Tuning an antibody against a DUF2190 family protein

The surface this antibody covered on its target, a DUF2190 family protein, was a patchwork of strands and loops. Small, greasy alanine, valine and proline side chains lay beside a cluster of charged and polar ones. All structures and changes in binding described here were computed, and none was checked by experiment.

Target sequence: MADYIPIFKPGDDITMTAGAAINAGELCYVSAANTVQKTAAAVEDWLGVATTDAPSGGKVGITSGGVQELAVAAAVVAGDVLISAANGRVTPIASETNYARVVGIALTAQSTTGQKCRVKMAR

Starting antibody Fv: VH: QVQLVQSGAEVKKPGASVKVSCKASGYNFDRAAFHWVRQAPGQGLEWMGRIIFKFGAAKYAPRLQDRVTMTRDTSTSTVYMELSSLRSEDTAVYYCARNDVLEGTLMAYWGQGTTVTVSS VL: DVVMTQSPLSLPVTLGQPASISCKSSQSLLDANGYSVLNWFQQRPGQSPRRLIYEATNRDSGVPDRFSGSGSGTDFTLKISRVEAEDVGVYYCMQGVTDIPTFGQGTRLEIK

This is the structural model for those sequences.
Amino acid sequence: MADYIPIFKPGDDITMTAGAAINAGELCYVSAANTVQKTAAAVEDWLGVATTDAPSGGKVGITSGGVQELAVAAAVVAGDVLISAANGRVTPIASETNYARVVGIALTAQSTTGQKCRVKMAR
Amino acid sequence: QVQLVQSGAEVKKPGASVKVSCKASGYNFDRAAFHWVRQAPGQGLEWMGRIIFKFGAAKYAPRLQDRVTMTRDTSTSTVYMELSSLRSEDTAVYYCARNDVLEGTLMAYWGQGTTVTVSS
Amino acid sequence: DVVMTQSPLSLPVTLGQPASISCKSSQSLLDANGYSVLNWFQQRPGQSPRRLIYEATNRDSGVPDRFSGSGSGTDFTLKISRVEAEDVGVYYCMQGVTDIPTFGQGTRLEIK
């Protein structure tokens, strides 16, 4: 009997193909088979955070879970529930009701767009 | 459908104050920064400050911080800029502009401008 | 303060010809994810400013594709591939990487 062997183990970065250029630190979603792109809007199929820069067609490692630093698209305070936004950023949930789109909870405040806050990732 | 509609032109004497309003409509402005930018006749753009609508938290240009106050009214979806101790140099068109909170980008939407004339 | 320097300040152009406007910053405009927080605005005569380009290279919706932005870090360029009569106005660059946005002096584009 052959054992099951996982492709990636818990704690591993997941190697994906970049479907377009990606900067390290951007939140990414699954855009095609084994392919990610930075988020462009609120999405439910977000995967994790890019660990490296990658050109289109290049390989990129995606980290998930834990606490990540993500750039904000709007003013965020600690305790905000966050969803994805353009350029792999996060924004407060506002009136969103599709909770599969929740990325995590802000642990720090940030009021300057493009600067980072700490996020406890929902997955 | 994002719109920023500003109050009408004002004529003031030196030493007076002016309060300009900017009414927001459309979606997703609650967490947006609203900026005030002025332009003296024949001159470039000067940032005056910004206010985060939800919190009323303001940051001002250091050169103006002693004379400018920014506030908002949540019941009317309106931000205000008040400039005190007016001088002839404050004659300008005053613009409000707000960020896009879904893109995370600055000054995506602009009001029509409010002309403030300071003359004796 | 981050100083934004535009050149030229006056740009006469023949209709149908390309135009190029330079903007240089006194410090890097790279944000935490490596985007250059540099916007370009167009102000037509008698009108409010209109954003054309955000984050150095991204055209806003409704902006004709003859407008393009390039550059990173400290040196940026706005190009118009073929100038049309409606392009007359003043163009401003602006940095937003710090808590205090600052504008360039403006470049006045005219048809000669």

Antibody residues carry H: or L: for the heavy or light chain, numbered sequentially along each, and target residues have no prefix. Each mutant was built on the best design so far, called the working design, and compared with it.

Swapped into the starting antibody, H:K54R left predicted binding about the same. Neither lysine nor arginine made lasting contact from this CDR-H2 position, and the substitution was not kept.

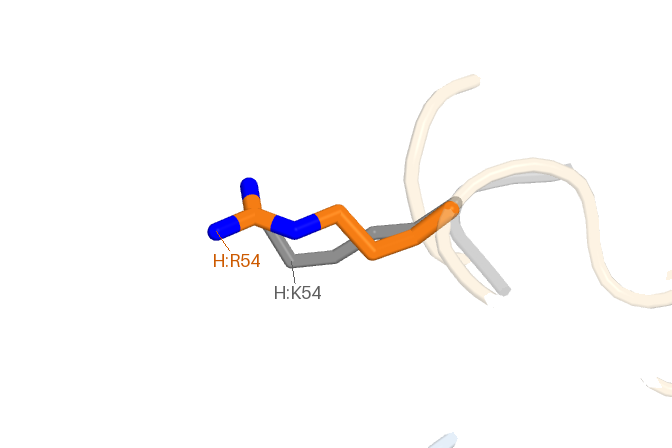
H:K54R, with the old side chain gray and the new one orange; target residues, blue in close-ups, are too distant to appear. The close-ups each come from a single predicted structure, whose polar contacts are dashed; a bond that most other predictions lack is treated as absent in the text.

With H:A33F + H:L102D, the antibody's hold was expected to loosen sharply. H:A33 in CDR-H1 had made no stable contact, while H:L102 in CDR-H3 had shared a backbone hydrogen bond with A86. The mutant could not be placed reliably on the target and was dropped. The bulky phenylalanine may have crowded the interface, but neither substitution was tested alone.

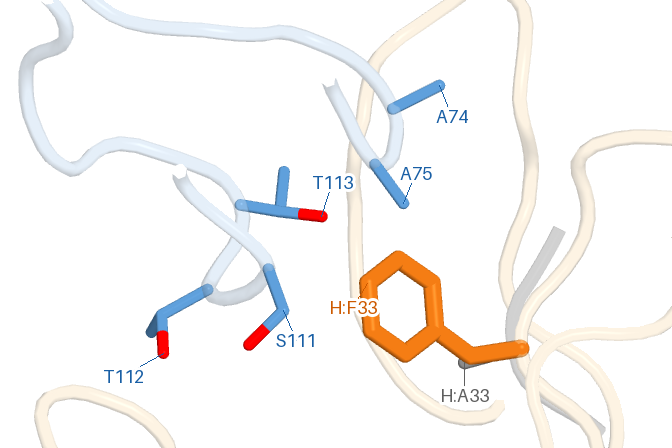
H:A33F beside target residues A74, A75 and S111 to T113.

Computationally, H:F53P + H:L102P + L:A32S bound far less favorably than the working design. H:F53 had lacked a regular partner, H:L102 had bonded to A86, and L:A32 in CDR-L1 had rested against K116. No trustworthy complex emerged. Proline restricts the backbone and removes its hydrogen bond donor, so distorted heavy-chain loops were a plausible cause.

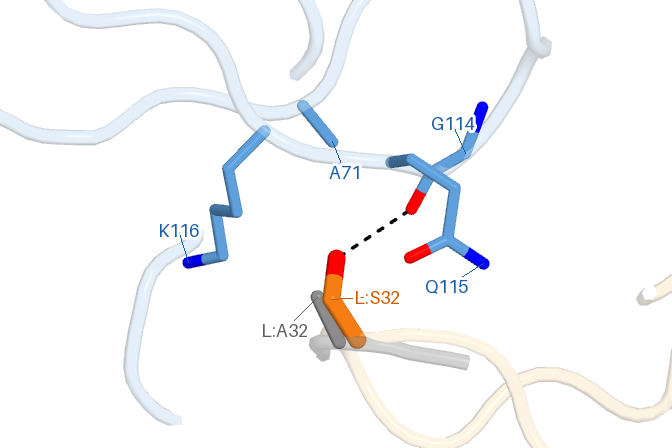
L:A32S with target residues A71, G114, Q115 and K116.

Against the working design, H:F55D + L:N33S lost heavily on predicted affinity. H:F55 in CDR-H2 had leaned on V77, while L:N33 had touched E26 and hydrogen-bonded to N23 and K116. The mutant's binding position was uncertain. A charge beside valine, a shorter reach toward K116, or both could have been responsible.

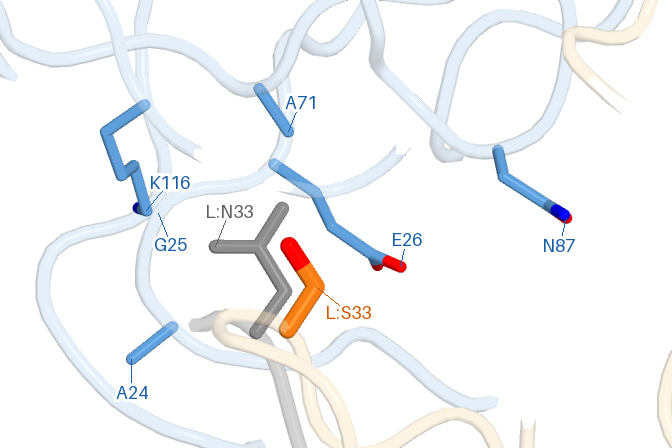
L:N33S among target residues including E26, N87 and K116.

Tighter binding was computed for H:L102Y + H:E103T + L:G34R, which became the working design. Where glycine had offered no contact, L:R34 formed a salt bridge with D53. H:T103 kept the backbone hydrogen bond to R89, while H:Y102 lost the bond to A86 and only grazed the surface. The new charge pair was an appealing explanation, though the gain belonged to all three substitutions together.

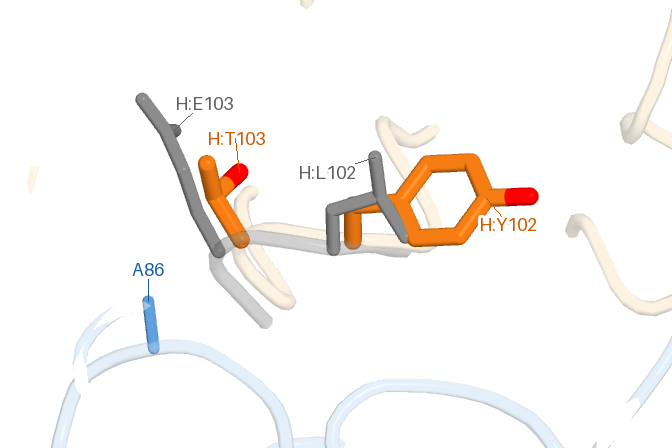
H:L102Y + H:E103T near target residue A86.

Introduced alone, H:I52T was predicted to impair binding severely. Isoleucine in CDR-H2 had sat against A75, and with threonine no dependable bound structure was found. A polar hydroxyl probably suited the surroundings of that alanine's methyl group poorly. Isoleucine stayed.

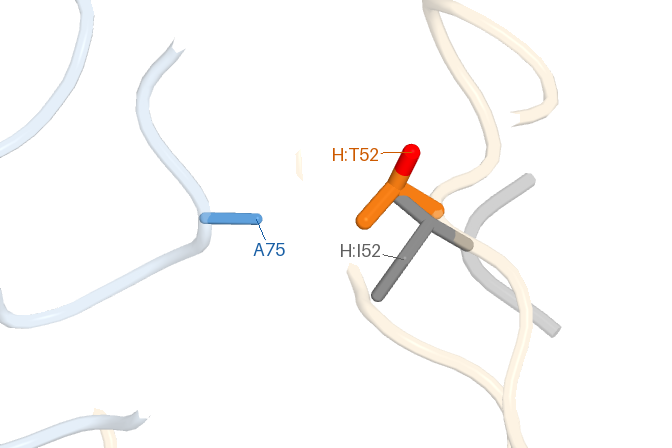
H:I52T next to target residue A75.

With H:F55Y present, the modelled grip tightened. Tyrosine preserved the ring's contact with V77, also met A75, and hydrogen-bonded to D80. Nearby, H:R31 gave up its contacts with A75, D80 and P92 for a hydrogen bond to T91, and H:R50 gained one to S111. A ring tipped with a hydroxyl seemed well matched to a greasy patch bordered by an acid, and it was carried forward.

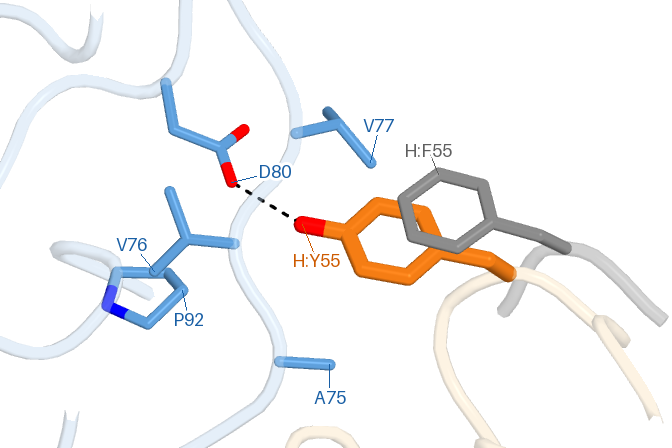
H:F55Y with target residues A75, V76, V77, D80 and P92.

In the calculations, the antibody carrying L:A32S bound comparably to the working design. Serine retained alanine's backbone bond to G114 and contact with K116, and added hydrogen bonds to G114 and Q115. These may only have repaid the cost of taking the hydroxyl out of water. Alanine was retained.

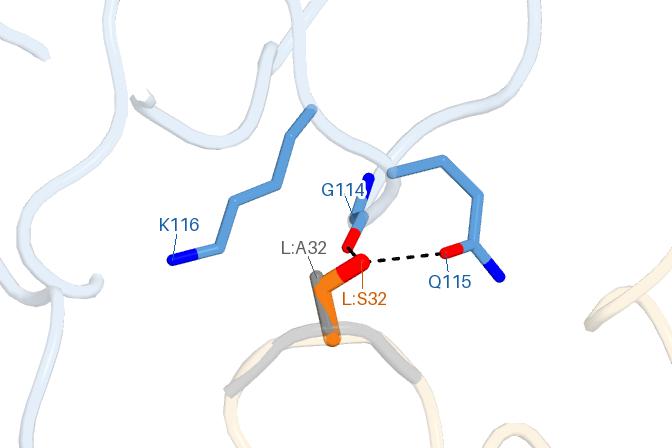
L:A32S alongside target residues G114, Q115 and K116.

The H:R31D + L:Y35Q mutant fell far behind on predicted affinity. In CDR-H1, H:D31 traded arginine's contacts with A74 and T91 for P92 and A94. L:Y35 had lain against E26 and N87 and hydrogen-bonded to E26 and K38, whereas glutamine kept only the E26 bond. H:T103 also lost its bond to R89. Removing the well-connected tyrosine looked costly, although the aspartate could have contributed.

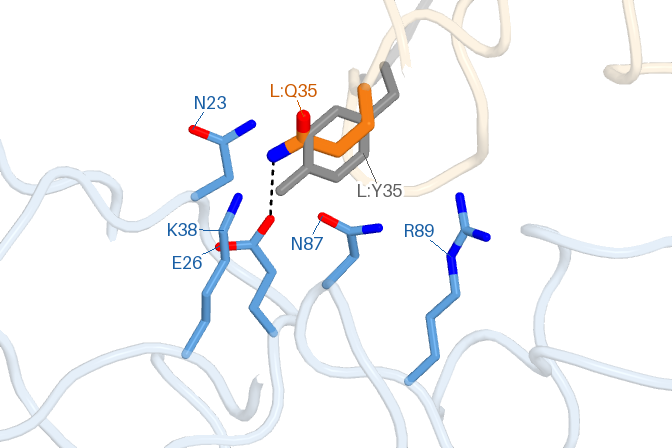
L:Y35Q facing target residues N23, E26, K38, N87 and R89.

The calculation for L:A32Q + L:E55L gave weaker binding. Glutamine kept alanine's contacts and added a hydrogen bond to the K116 backbone. In CDR-L2, however, leucine merely brushed N87 and R89, where glutamate had made a hydrogen bond and a salt bridge. That loss probably outweighed any gain, and the pair was discarded.

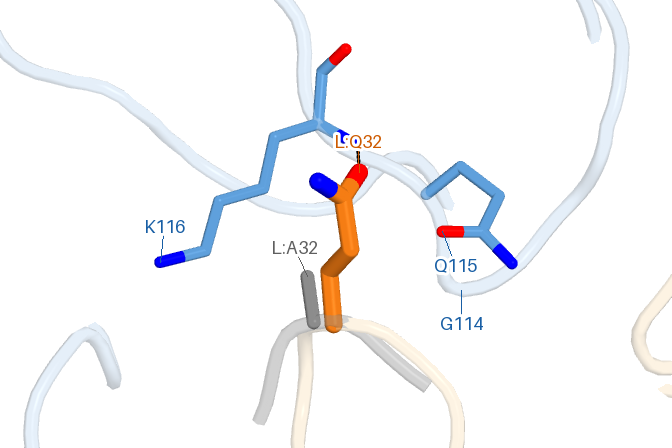
L:A32Q beside target residues G114, Q115 and K116.

Placed in the working design, H:T103Y impaired predicted binding. Tyrosine maintained the backbone bond to R89 and added contact with A86. Elsewhere, H:R31 shifted from T91 toward D80 and P92, and H:Y55 lost touch with A75. These mixed changes did not clearly explain the decline, and threonine remained.

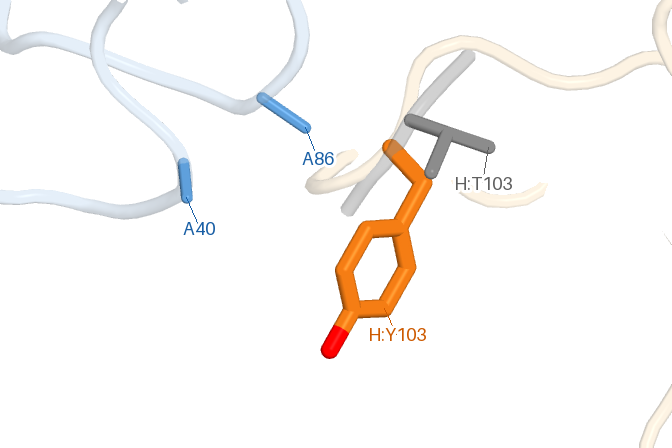
H:T103Y with target residues A40 and A86.

Given H:R31M, the antibody's hold was expected to stay about level. Methionine settled against P92 and A94, replacing arginine's contact with A74 and hydrogen bond to T91. Nonpolar contact apparently compensated for what was lost, but the substitution was not adopted.

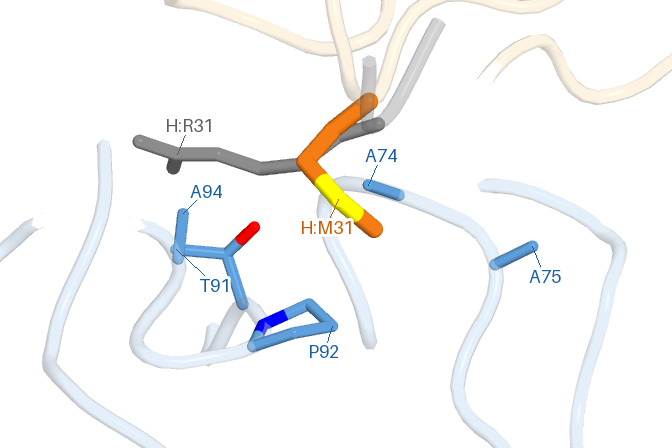
H:R31M among target residues A74, A75, T91, P92 and A94.

As modelled, H:R31S + L:D99G bound about as well as the working design. Serine gave up the T91 bond and only skimmed A74, A75 and P92. In CDR-L3, aspartate and glycine alike scarcely reached T112. Neither original side chain appeared essential, and the working design stood.

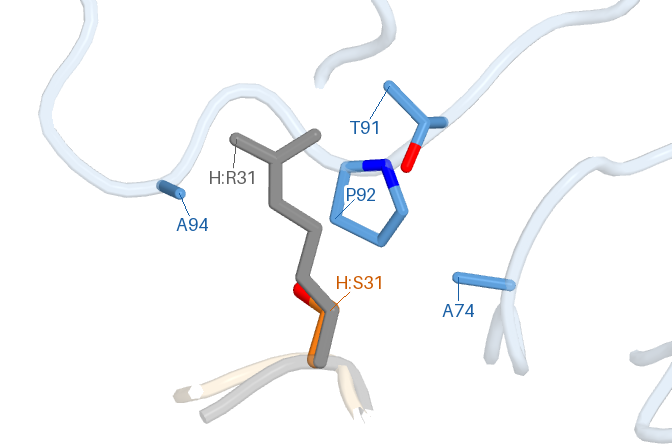
H:R31S near target residues A74, T91, P92 and A94.

The H:K54R + H:Y102D mutant won on predicted affinity and became the working design. Arginine pressed against P92, which lysine had hardly reached, while H:D102 stayed at the fringe near A85 and A86, as tyrosine had. L:A32 and L:D99 gained hydrogen bonds to Q115 and S111, respectively. Because H:K54R had been neutral in the starting antibody, the gain could have come from the aspartate, from arginine's altered surroundings, or from both.

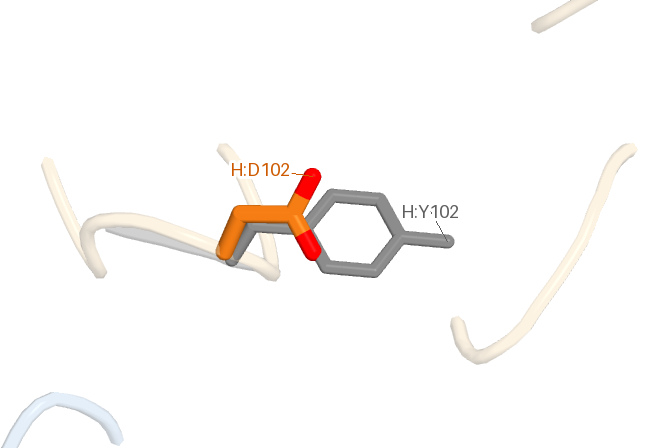
H:Y102D, with no target residue near enough to be drawn.

Essentially unaltered binding was computed for H:I52A + H:R54I, and the pair was not kept. Alanine retained little of the contact with A75, H:I54 met A94 in place of P92, and H:R31 moved its hydrogen bond from T91 to the I93 backbone. Tolerance of alanine suggested that threonine's earlier problem had been polarity more than size, although neighboring residues had changed since then.

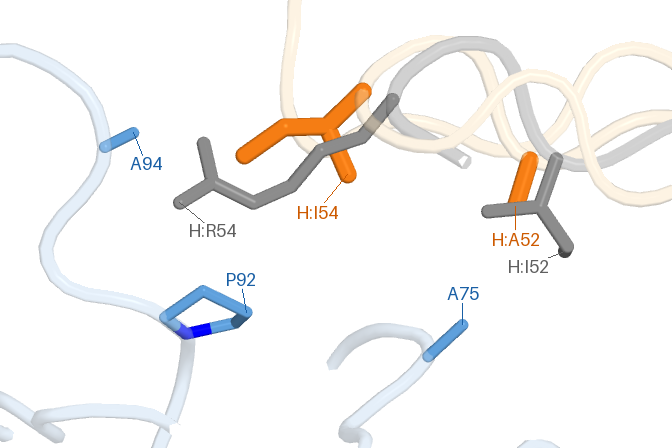
H:I52A + H:R54I with target residues A75, P92 and A94.

The best design overall carried H:K54R + H:F55Y + H:L102D + H:E103T + L:G34R. It was predicted to bind far better than the starting antibody, with a confidently modelled interface.

Final sequence: VH: QVQLVQSGAEVKKPGASVKVSCKASGYNFDRAAFHWVRQAPGQGLEWMGRIIFRYGAAKYAPRLQDRVTMTRDTSTSTVYMELSSLRSEDTAVYYCARNDVDTGTLMAYWGQGTTVTVSS VL: DVVMTQSPLSLPVTLGQPASISCKSSQSLLDANRYSVLNWFQQRPGQSPRRLIYEATNRDSGVPDRFSGSGSGTDFTLKISRVEAEDVGVYYCMQGVTDIPTFGQGTRLEIK

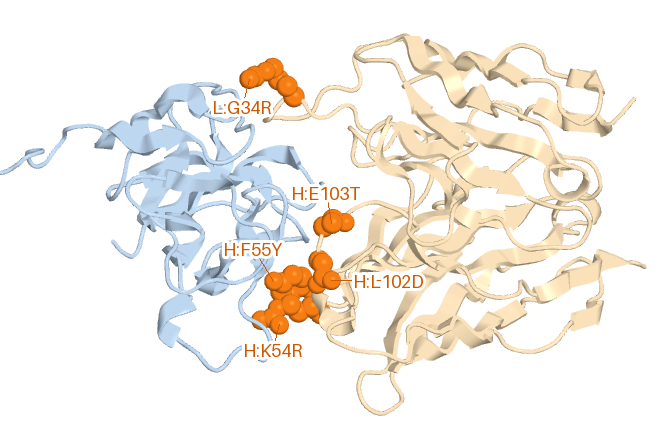
The final complex, with the target pale blue, the antibody pale orange, and side chains that differ from the start as orange spheres.

On the heavy-chain side, the predictions favored nonpolar contact with A75 and V77, joined to a hydrogen bond with D80. H:Y55 supplied both and was the only improvement traced to a single substitution. Position H:52 appeared to need a nonpolar side chain, whereas H:31 accepted arginine, methionine or serine. H:103 held R89 through its backbone and did better with threonine than tyrosine, and H:R54 and H:D102 were favored as a pair.

On the light-chain side, the predictions favored matching the target's polar groups: L:Y35 against E26, K38 and N87, L:N33 beside N23 and E26, acidic L:D31 and L:E55 around R89, and basic L:R34 opposite D53. That advice rested on modelled contacts and combined substitutions, so each residue's share remained uncertain. The changes to avoid were threonine at H:52 and tyrosine at H:103 and, more tentatively, bulk at H:33, an acid at H:55, prolines in the heavy-chain loops, and stripping the polar contacts from L:33, L:35 or L:55.